Mutations in an antibody Fv directed at a Roadblock/LAMTOR2 domain-containing protein

The target was a Roadblock/LAMTOR2 domain-containing protein from a Euryarchaeota archaeon.

Target sequence: MADVPPVLSVRPQSLTRVSEILSGLRRLPGVDGAALARMDGVMVAQILNRTVDHRRVASVSAGLVQTSNMAAQEIGRREASHTIVATAEGDIVVRQVGEDFALAVILRPEANLGLVLLHIGRASEELRVVLGSAAP

Starting Fv, numbered sequentially along each chain: VH: DVKLVESGGGLVKPGGSLKLSCAASGFTFSSYWMSWVRQTPEKRLEWVAIISSDGDEQYYSDSVKGRFTISRDNAKNTLYLQMSSLKSEDTAMYYCTRIGSFATGKFGMDYWGQGTSVTVSS VL: DIQMTQSPASLSASVGETVTITCRASGNIDGFLAWYQQKQGKSPQLLVYNANNLADGVPSRFSGSGSGTQYSLKINSLQPEDFGSYYCQHYGVTSSTFGGGTKLEIK

A model of the two together, with the target as the first chain:
């Protein structure tokens, strides 16, 4: 890895706001959990079930964003808006937040994906604002 | 305390125009999506328009699309509704509303102003 | 667009009674629903969000329930301050639809 950009620390005040937003996502109908990771695969904050390996969720989420953006670019598109991993136990939605973060949202099988996607989009906007103020 | 104060309502003839304003205080205005909701004389509530926190996205109900424009000035903590080609069906009390954020966890329209009255009549 | 059918349109009840107001959506809204209370001469106030979560300061005698297309607001042990109008609302971020309202009057 010849060129690794510096990764900003998220200030304690911003971590509180991020955790509040993830908690709001968890309260949405059909949402089972949420996590925010840096694009280098380090966990920032999470509301996940105890049985889930949090470090692996972070690294997989960042990888999904990167791979999805590569796939989009291979067919002449700029970037992916989100990735959906469909499972029998519910869908997993992963999307980029700003340039440096990945948001993963874990859905129950009964979730209304269309409605949840719209709300995730809004939550991503709120996260982008909180995390952008931490950039310097 | 969160406070939303609407102004600019009045009596106008069909085909006319009005601009409504909503002055916001007691919260970080630029962090919230905002909306206009109207209440008809029959007491029905009708969503009019929604605007994103930075103002880059605007959404309109079908009944007002093409005639009304929602906008905001985050430096002045003010929400606007420009109404044009007014019809008698637009007669209502117009409420400015704040849409709850994920950080607050109270979804829906968590604060409403007192309303400003618009009457469209010959 | 989702249509919201709210019933009854009006309801008379006595203090201490339990009342239920219902709201039916024309398509699955799966818990993306709020309830509002509007007292005479006042603006609406949020009571319930996400179908079953009470807003801050709302007494526990209020409860929301439902899933899919069918939702209810229940008021146990009705108090004098509960009389007024009630509205359900479906919210989908870029659009919104209200029910027709229920006027709750003292008997």
């Amino acid at each position: 890895m010849a060129d690794v950009p510096p990764v900003l620390s998220v200030r304690p005040q911003s971590l509180t706001r991020v955790s509040e937003i993830l908690s709001g996502l968890r309260r949405l109908p059909g949402v089972d959990g949420a996590a925010l990771a840096r694009m280098d695969g380090v966990m920032v904050a999470q509301i996940l079930n105890r049985t889930v390996d949090h470090r692996r969720v972070a690294s997989v989420s960042a990888g999904l964003v990167q791979t999805s953006n590569m796939a989009a670019q291979e067919i002449g598109r700029r970037e992916a808006s989100h990735t959906i991993v469909a499972t029998a136990e519910g869908d997993i939605v992963v999307r980029q937040v700003g340039e440096d973060f990945a948001l993963a949202v874990i859905l129950r099988p009964e979730a209304n994906l269309g409605l949840v996607l719209l709300h995730i989009g809004r939550a991503s906007e709120e996260l982008r604002v909180v995390l952008g103020s931490a950039a310097p | 305390d969160v406070k939303l104060v609407e102004s600019g309502g009045g009596l106008v003839k069909p085909g006319g125009s009005l601009k409504l304003s909503c002055a916001a205080s007691g919260f970080t205005f630029s962090s919230y999506w905002m909306s206009w909701v109207r209440q008809t004389p029959e007491k029905r509530l009708e969503w009019v328009a929604i605007i994103s926190s930075d103002g880059d996205e605007q959404y309109y109900s079908d009944s007002v699309k093409g005639r009304f424009t929602i906008s905001r000035d985050n430096a002045k903590n003010t929400l606007y509704l420009q109404m044009s080609s007014l019809k008698s069906e637009d007669t209502a009390m117009y409420y400015c509303t704040r849409i709850g954020s994920f950080a607050t966890g109270k979804f829906g329209m968590d604060y409403w102003g007192q309303g400003t009255s618009v009457t469209v009549s010959s | 667009d989702i249509q919201m059918t709210q019933s009854p349109a009006s309801l008379s009840a006595s203090v201490g009674e339990t009342v239920t107001i219902t709201c039916r959506a024309s398509g699955n809204i799966d818990g993306f629903l709020a309830w509002y209370q509007q007292k005479q001469g006042k603006s609406p106030q949020l009571l319930v969000y996400n179908a079953n979560n009470l807003a801050d300061g709302v007494p526990s005698r209020f409860s929301g329930s439902g899933s899919g297309t069918q939702y209810s607001l229940k008021i146990n042990s009705l108090q004098p301050e509960d009389f007024g109008s009630y509205y359900c609302q479906h919210y989908g971020v870029t659009s919104s639809t209200f029910g027709g309202g229920t006027k709750l009057e003292i008997k």

All structures and binding outcomes described here were predicted by computation, and none came from an experiment.

The first trial made light Y49Q, replacing a framework tyrosine that only grazed target Arg27. When it was introduced, the predicted complex was tighter, and the variant became the incumbent, the best design so far and the basis for further mutation. Light Gln49 made no lasting target contact, and heavy Ile99 lost its backbone hydrogen bond to target Arg122, so the contacts did not explain the gain.

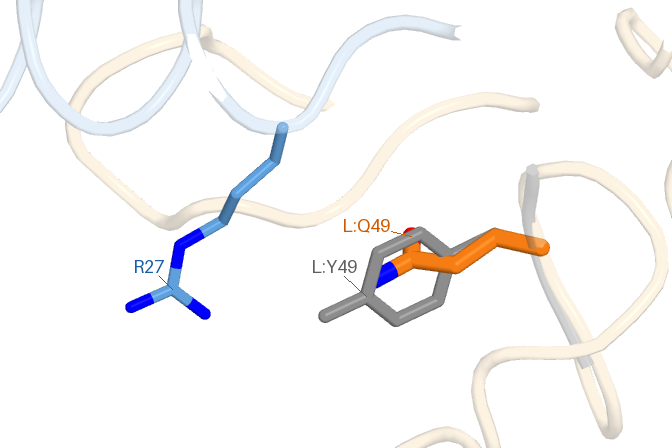
Light Y49Q beside target Arg27, with the old side chain in gray, the new one in orange and the target in blue. The close-ups each come from a single predicted structure, whose polar contacts are dashed; the text goes by what most predictions agree on, which may be fewer bonds.

Trial 2 made heavy F102T in CDR-H3. The phenylalanine had lain against target Ile21, Gly24, Leu25, Leu28, His119, Arg122, Ala123 and Glu126, with a backbone hydrogen bond to Glu126. The mutation compromised predicted affinity and was dropped. Threonine added a hydrogen bond to target Glu126 but no longer packed against Leu28, His119, Arg122 or Glu126, and nearby contacts shifted. One polar bond probably could not replace a large ring bridging two helices.

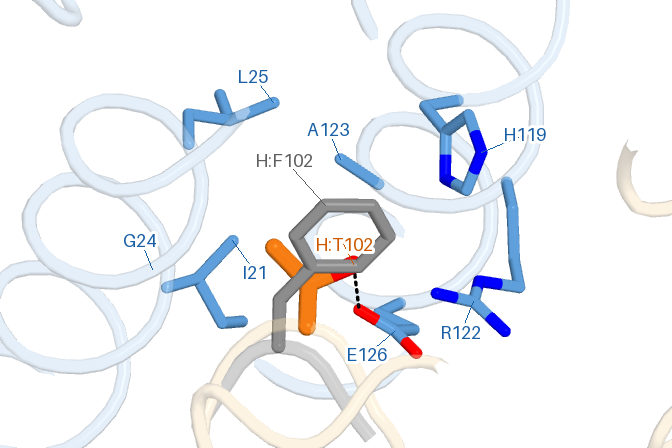
Heavy F102T among target Ile21, Gly24, Leu25, His119, Arg122, Ala123 and Glu126.

Trial 3 combined heavy G100E, heavy F102Y and light D30R. Heavy Gly100 had formed a backbone hydrogen bond with target Arg122, heavy Phe102 had bridged the helices, and light Asp30 in CDR-L1 had hydrogen-bonded to target Asn112. Set against the incumbent, the variant was predicted to be a far weaker binder and was discarded. It could not be placed reliably on the target. Crowding in CDR-H3 was plausible, but no single mutation could be blamed.

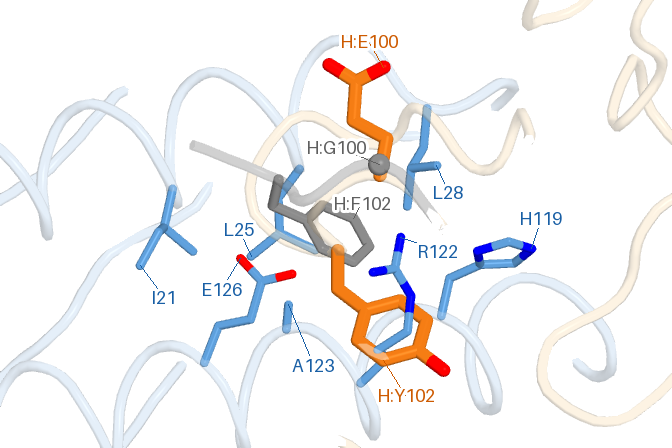
Heavy F102Y and G100E laid onto the earlier pose, with target residues including Ile21, Leu25, Arg122 and Glu126.

Trial 4 made light D30S, changing the aspartate that touched and hydrogen-bonded to Asn112 in a target loop. On balance, predicted binding was essentially unaffected, and the incumbent stayed. Serine kept both interactions, suggesting that this contact did not require a negative charge.

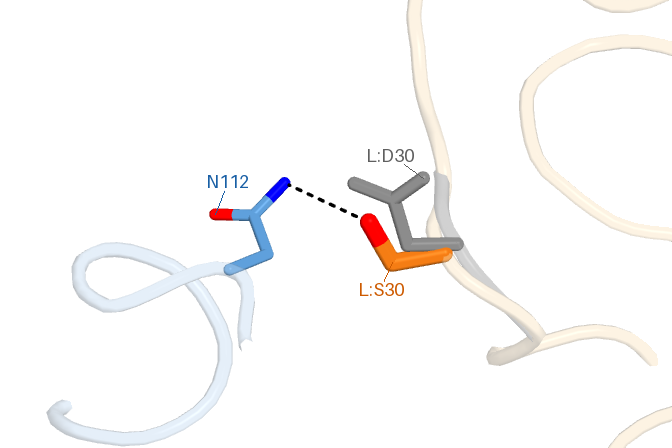
Light D30S beside target Asn112.

Trial 5 made heavy S53I in CDR-H2, where the incumbent's serine had only brushed target Glu125. The computed affinity exceeded that of the incumbent, and the mutation was carried forward. Heavy Ile53 packed against target Glu125 and Glu126 and made a backbone hydrogen bond to Glu125, while heavy Ser101 gained a hydrogen bond to target Glu126. The larger nonpolar side chain probably covered the aliphatic stems of the glutamates, leaving their charged tips available.

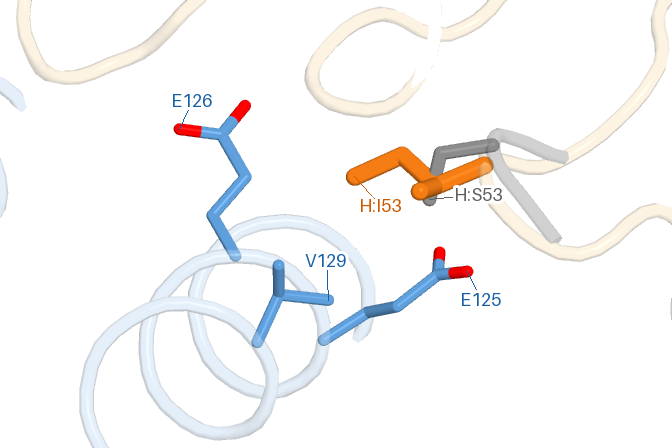
Heavy S53I with target Glu125, Glu126 and Val129.

Trial 6 made light F32Y in CDR-L1, whose ring had rested on target Pro29, Leu115, Val116 and His119. With tyrosine introduced, the modelled complex was about as tight as before, and the incumbent was retained. The ring exchanged target Val116 for Leu28 and gained a hydrogen bond to the backbone of Pro29. That bond may only have repaid the cost of taking the hydroxyl out of water.

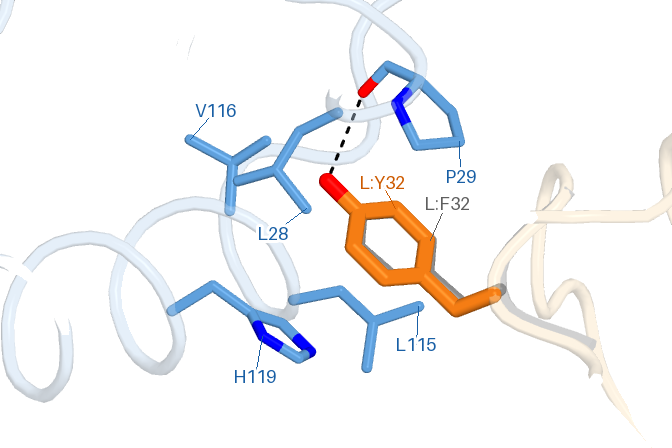
Light F32Y with target Leu28, Pro29, Leu115, Val116 and His119.

Trial 7 combined heavy A103Y, light F32A and light N50F. Heavy Ala103 in CDR-H3 had skimmed target Arg17, Glu20, Ile21 and Glu126, and light Phe32 had covered the patch around target Pro29 and Leu115. Light Asn50 in CDR-L2 had touched target Pro29 and hydrogen-bonded to the backbone of Arg27. The mutations severely compromised predicted affinity and were not kept. No dependable pose emerged. Losing a ring and a hydrogen bond while adding bulk elsewhere could all have contributed.

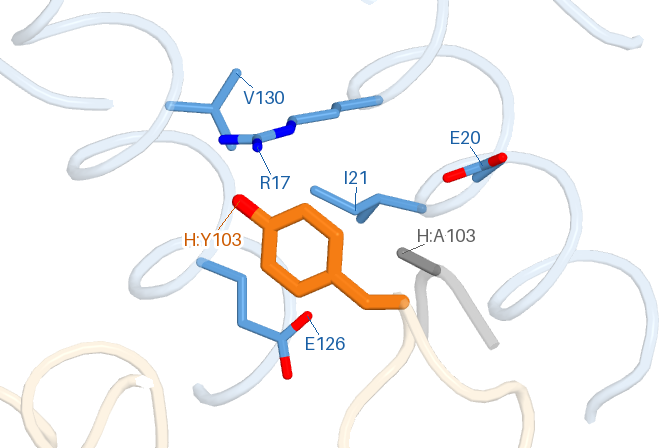
Heavy A103Y with target Arg17, Glu20, Ile21, Glu126 and Val130.

Trial 8 made light I29V, shortening a CDR-L1 residue in marginal contact with target Leu115. The variant was predicted to be a roughly equivalent binder and did not displace the incumbent. Valine touched the same leucine just as lightly, so the missing carbon probably mattered little to the interface.

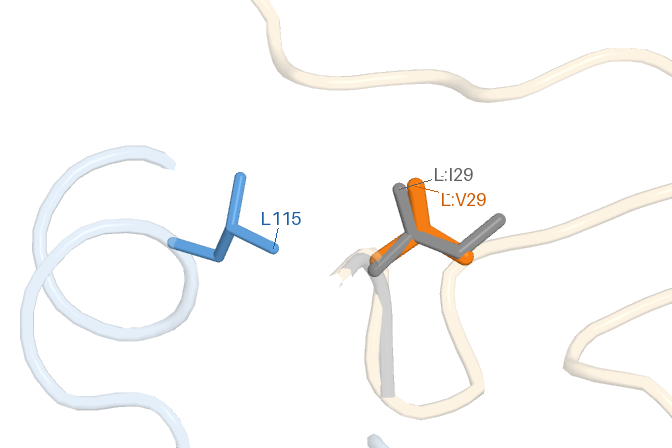
Light I29V near target Leu115.

Trial 9 combined heavy I53V, D54F and A103P. Heavy Ile53 had covered target Glu125 and Glu126, and heavy Ala103 had made only glancing contacts. Heavy Asp54 in CDR-H2 had formed a salt bridge with target Arg128 and a backbone hydrogen bond to Glu125, whose negative charge lay close to its own. The net result was much poorer predicted binding, and the incumbent stood. With no trustworthy pose, the cause stayed open, although proline may have distorted CDR-H3.

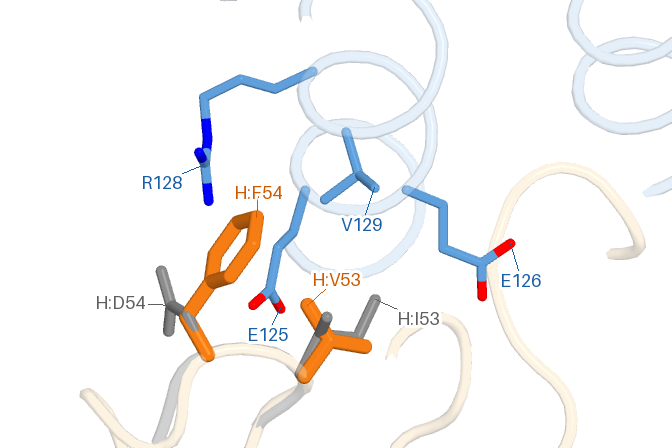
Heavy D54F and I53V laid onto the earlier pose, with target Glu125, Glu126, Arg128 and Val129.

Trial 10 combined heavy F102H, heavy G105Y and light D30N. Heavy Phe102 had spanned the two helices, heavy Gly105 in CDR-H3 had just reached target Arg27, and light Asp30 had engaged target Asn112. The expected affinity trailed that of the incumbent by a wide margin, and the variant was set aside. Its placement was uncertain. A more polar ring at heavy position 102 might have suited the largely nonpolar site poorly, but that change was not tested alone.

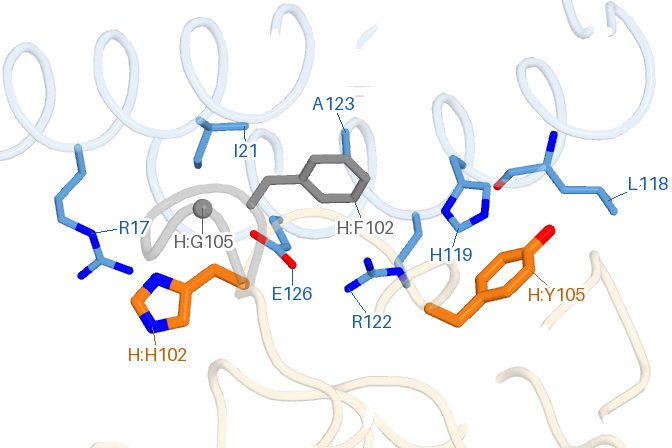
Heavy F102H and G105Y laid onto the earlier pose, with target residues including Ile21, His119, Arg122 and Glu126.

Trial 11 combined heavy I53V, heavy I99P and light D30N. Heavy Ile53 had lain on the paired target glutamates, heavy Ile99 in CDR-H3 had grazed target Arg122, and light Asp30 had bonded to target Asn112. When these mutations were introduced, the predicted complex was far weaker, leaving the incumbent in place. No reliable contacts could be assigned. Proline may have strained the loop, though each of the other mutations had also appeared in an earlier unfavorable combination.

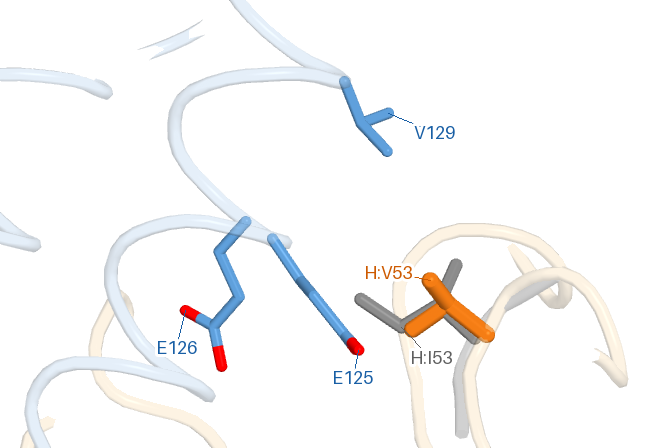
Heavy I53V with target Glu125, Glu126 and Val129.

Trial 12 made light G92I in CDR-L3, where glycine had lightly touched target Leu115, Leu118 and His119. The mutation reduced predicted affinity and was rejected. Isoleucine packed against target Leu115 and Leu118, but light His90 lost its contact with Leu115. The branched side chain may have displaced this neighbor or disfavored a loop shape that glycine allowed.

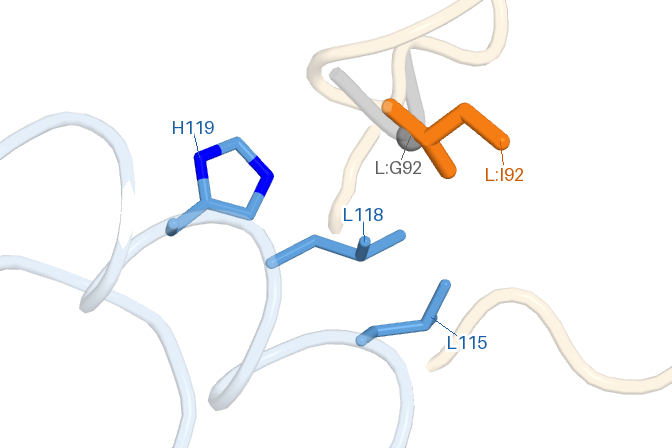
Light G92I with target Leu115, Leu118 and His119.

Trial 13 combined heavy S31Y, heavy D54T and light F32Y. Heavy Ser31 in CDR-H1 had lacked a stable contact, heavy Asp54 had paired with target Arg128 close to Glu125, and light Phe32 had occupied the patch around target Pro29. Set against the incumbent, the variant was a stronger predicted binder and replaced it.

Heavy Tyr31 now packed against target Arg17 and Val129. Heavy Thr54 gave up the salt bridge but added a hydrogen bond to target Glu125, and light Tyr32 repeated its contacts from trial 6. Heavy Ser101 gained a hydrogen bond to target Arg17, and heavy Ala103 settled against target Glu20. Heavy Trp33 stopped packing against target Glu125, and heavy Glu57 no longer lay near that residue. Because light F32Y alone had been neutral, the gain probably involved the heavy mutations, through added packing or reduced repulsion, but their shares could not be separated.

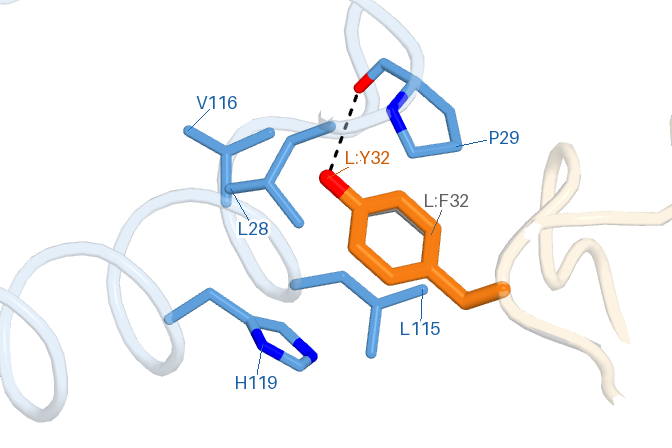
Light F32Y in the combined variant, with target Leu28, Pro29, Leu115, Val116 and His119.

Trial 14 made heavy I53K, replacing the isoleucine that lay against target Glu125 and Glu126. The outcome was far poorer predicted binding, and the incumbent was kept. Although lysine might seem a natural partner for two glutamates, no credible pose was found. Together with trial 5, this suggested that compact nonpolar packing mattered more here than opposite charge.

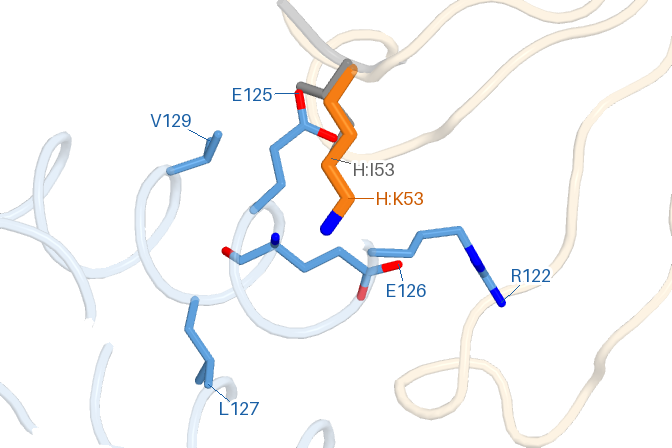
Heavy I53K laid onto the earlier pose, with target Arg122, Glu125, Glu126, Leu127 and Val129.

The best design was that of trial 13, carrying heavy S31Y, S53I and D54T with light F32Y and Y49Q. It was predicted to bind far better than the starting Fv, and its interface was modelled with confidence.

Final Fv: VH: DVKLVESGGGLVKPGGSLKLSCAASGFTFSYYWMSWVRQTPEKRLEWVAIISITGDEQYYSDSVKGRFTISRDNAKNTLYLQMSSLKSEDTAMYYCTRIGSFATGKFGMDYWGQGTSVTVSS VL: DIQMTQSPASLSASVGETVTITCRASGNIDGYLAWYQQKQGKSPQLLVQNANNLADGVPSRFSGSGSGTQYSLKINSLQPEDFGSYYCQHYGVTSSTFGGGTKLEIK

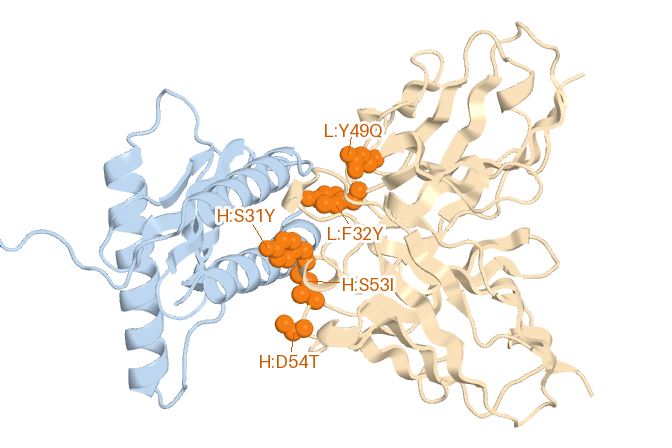
The final complex, with the target in pale blue, the Fv in pale orange and side chains differing from the start as orange spheres.

Overall, the predictions favored a large nonpolar ring at heavy position 102, between the target helices bearing Ile21 and Ala123, with heavy Phe107 nearby on target Gly24, Arg27 and Leu28. Around target Glu125 and Glu126, they favored isoleucine at heavy position 53, accompanied by uncharged hydrogen-bonding partners in heavy Trp33, Thr54 and Ser101. Heavy Tyr31 extended the interface, although it and heavy Thr54 were supported only in combination. On the light chain, position 32 accepted phenylalanine or tyrosine, and position 30 aspartate or serine. Light Asn50 held the backbone of target Arg27, while CDR-L3 covered target Leu115, Leu118 and His119.

The predictions disfavored threonine at heavy 102, lysine at heavy 53 and isoleucine in place of light Gly92. Every combination that altered CDR-H3 also fared far worse, which argued for caution with proline, charge or added bulk in that loop, without isolating any one cause.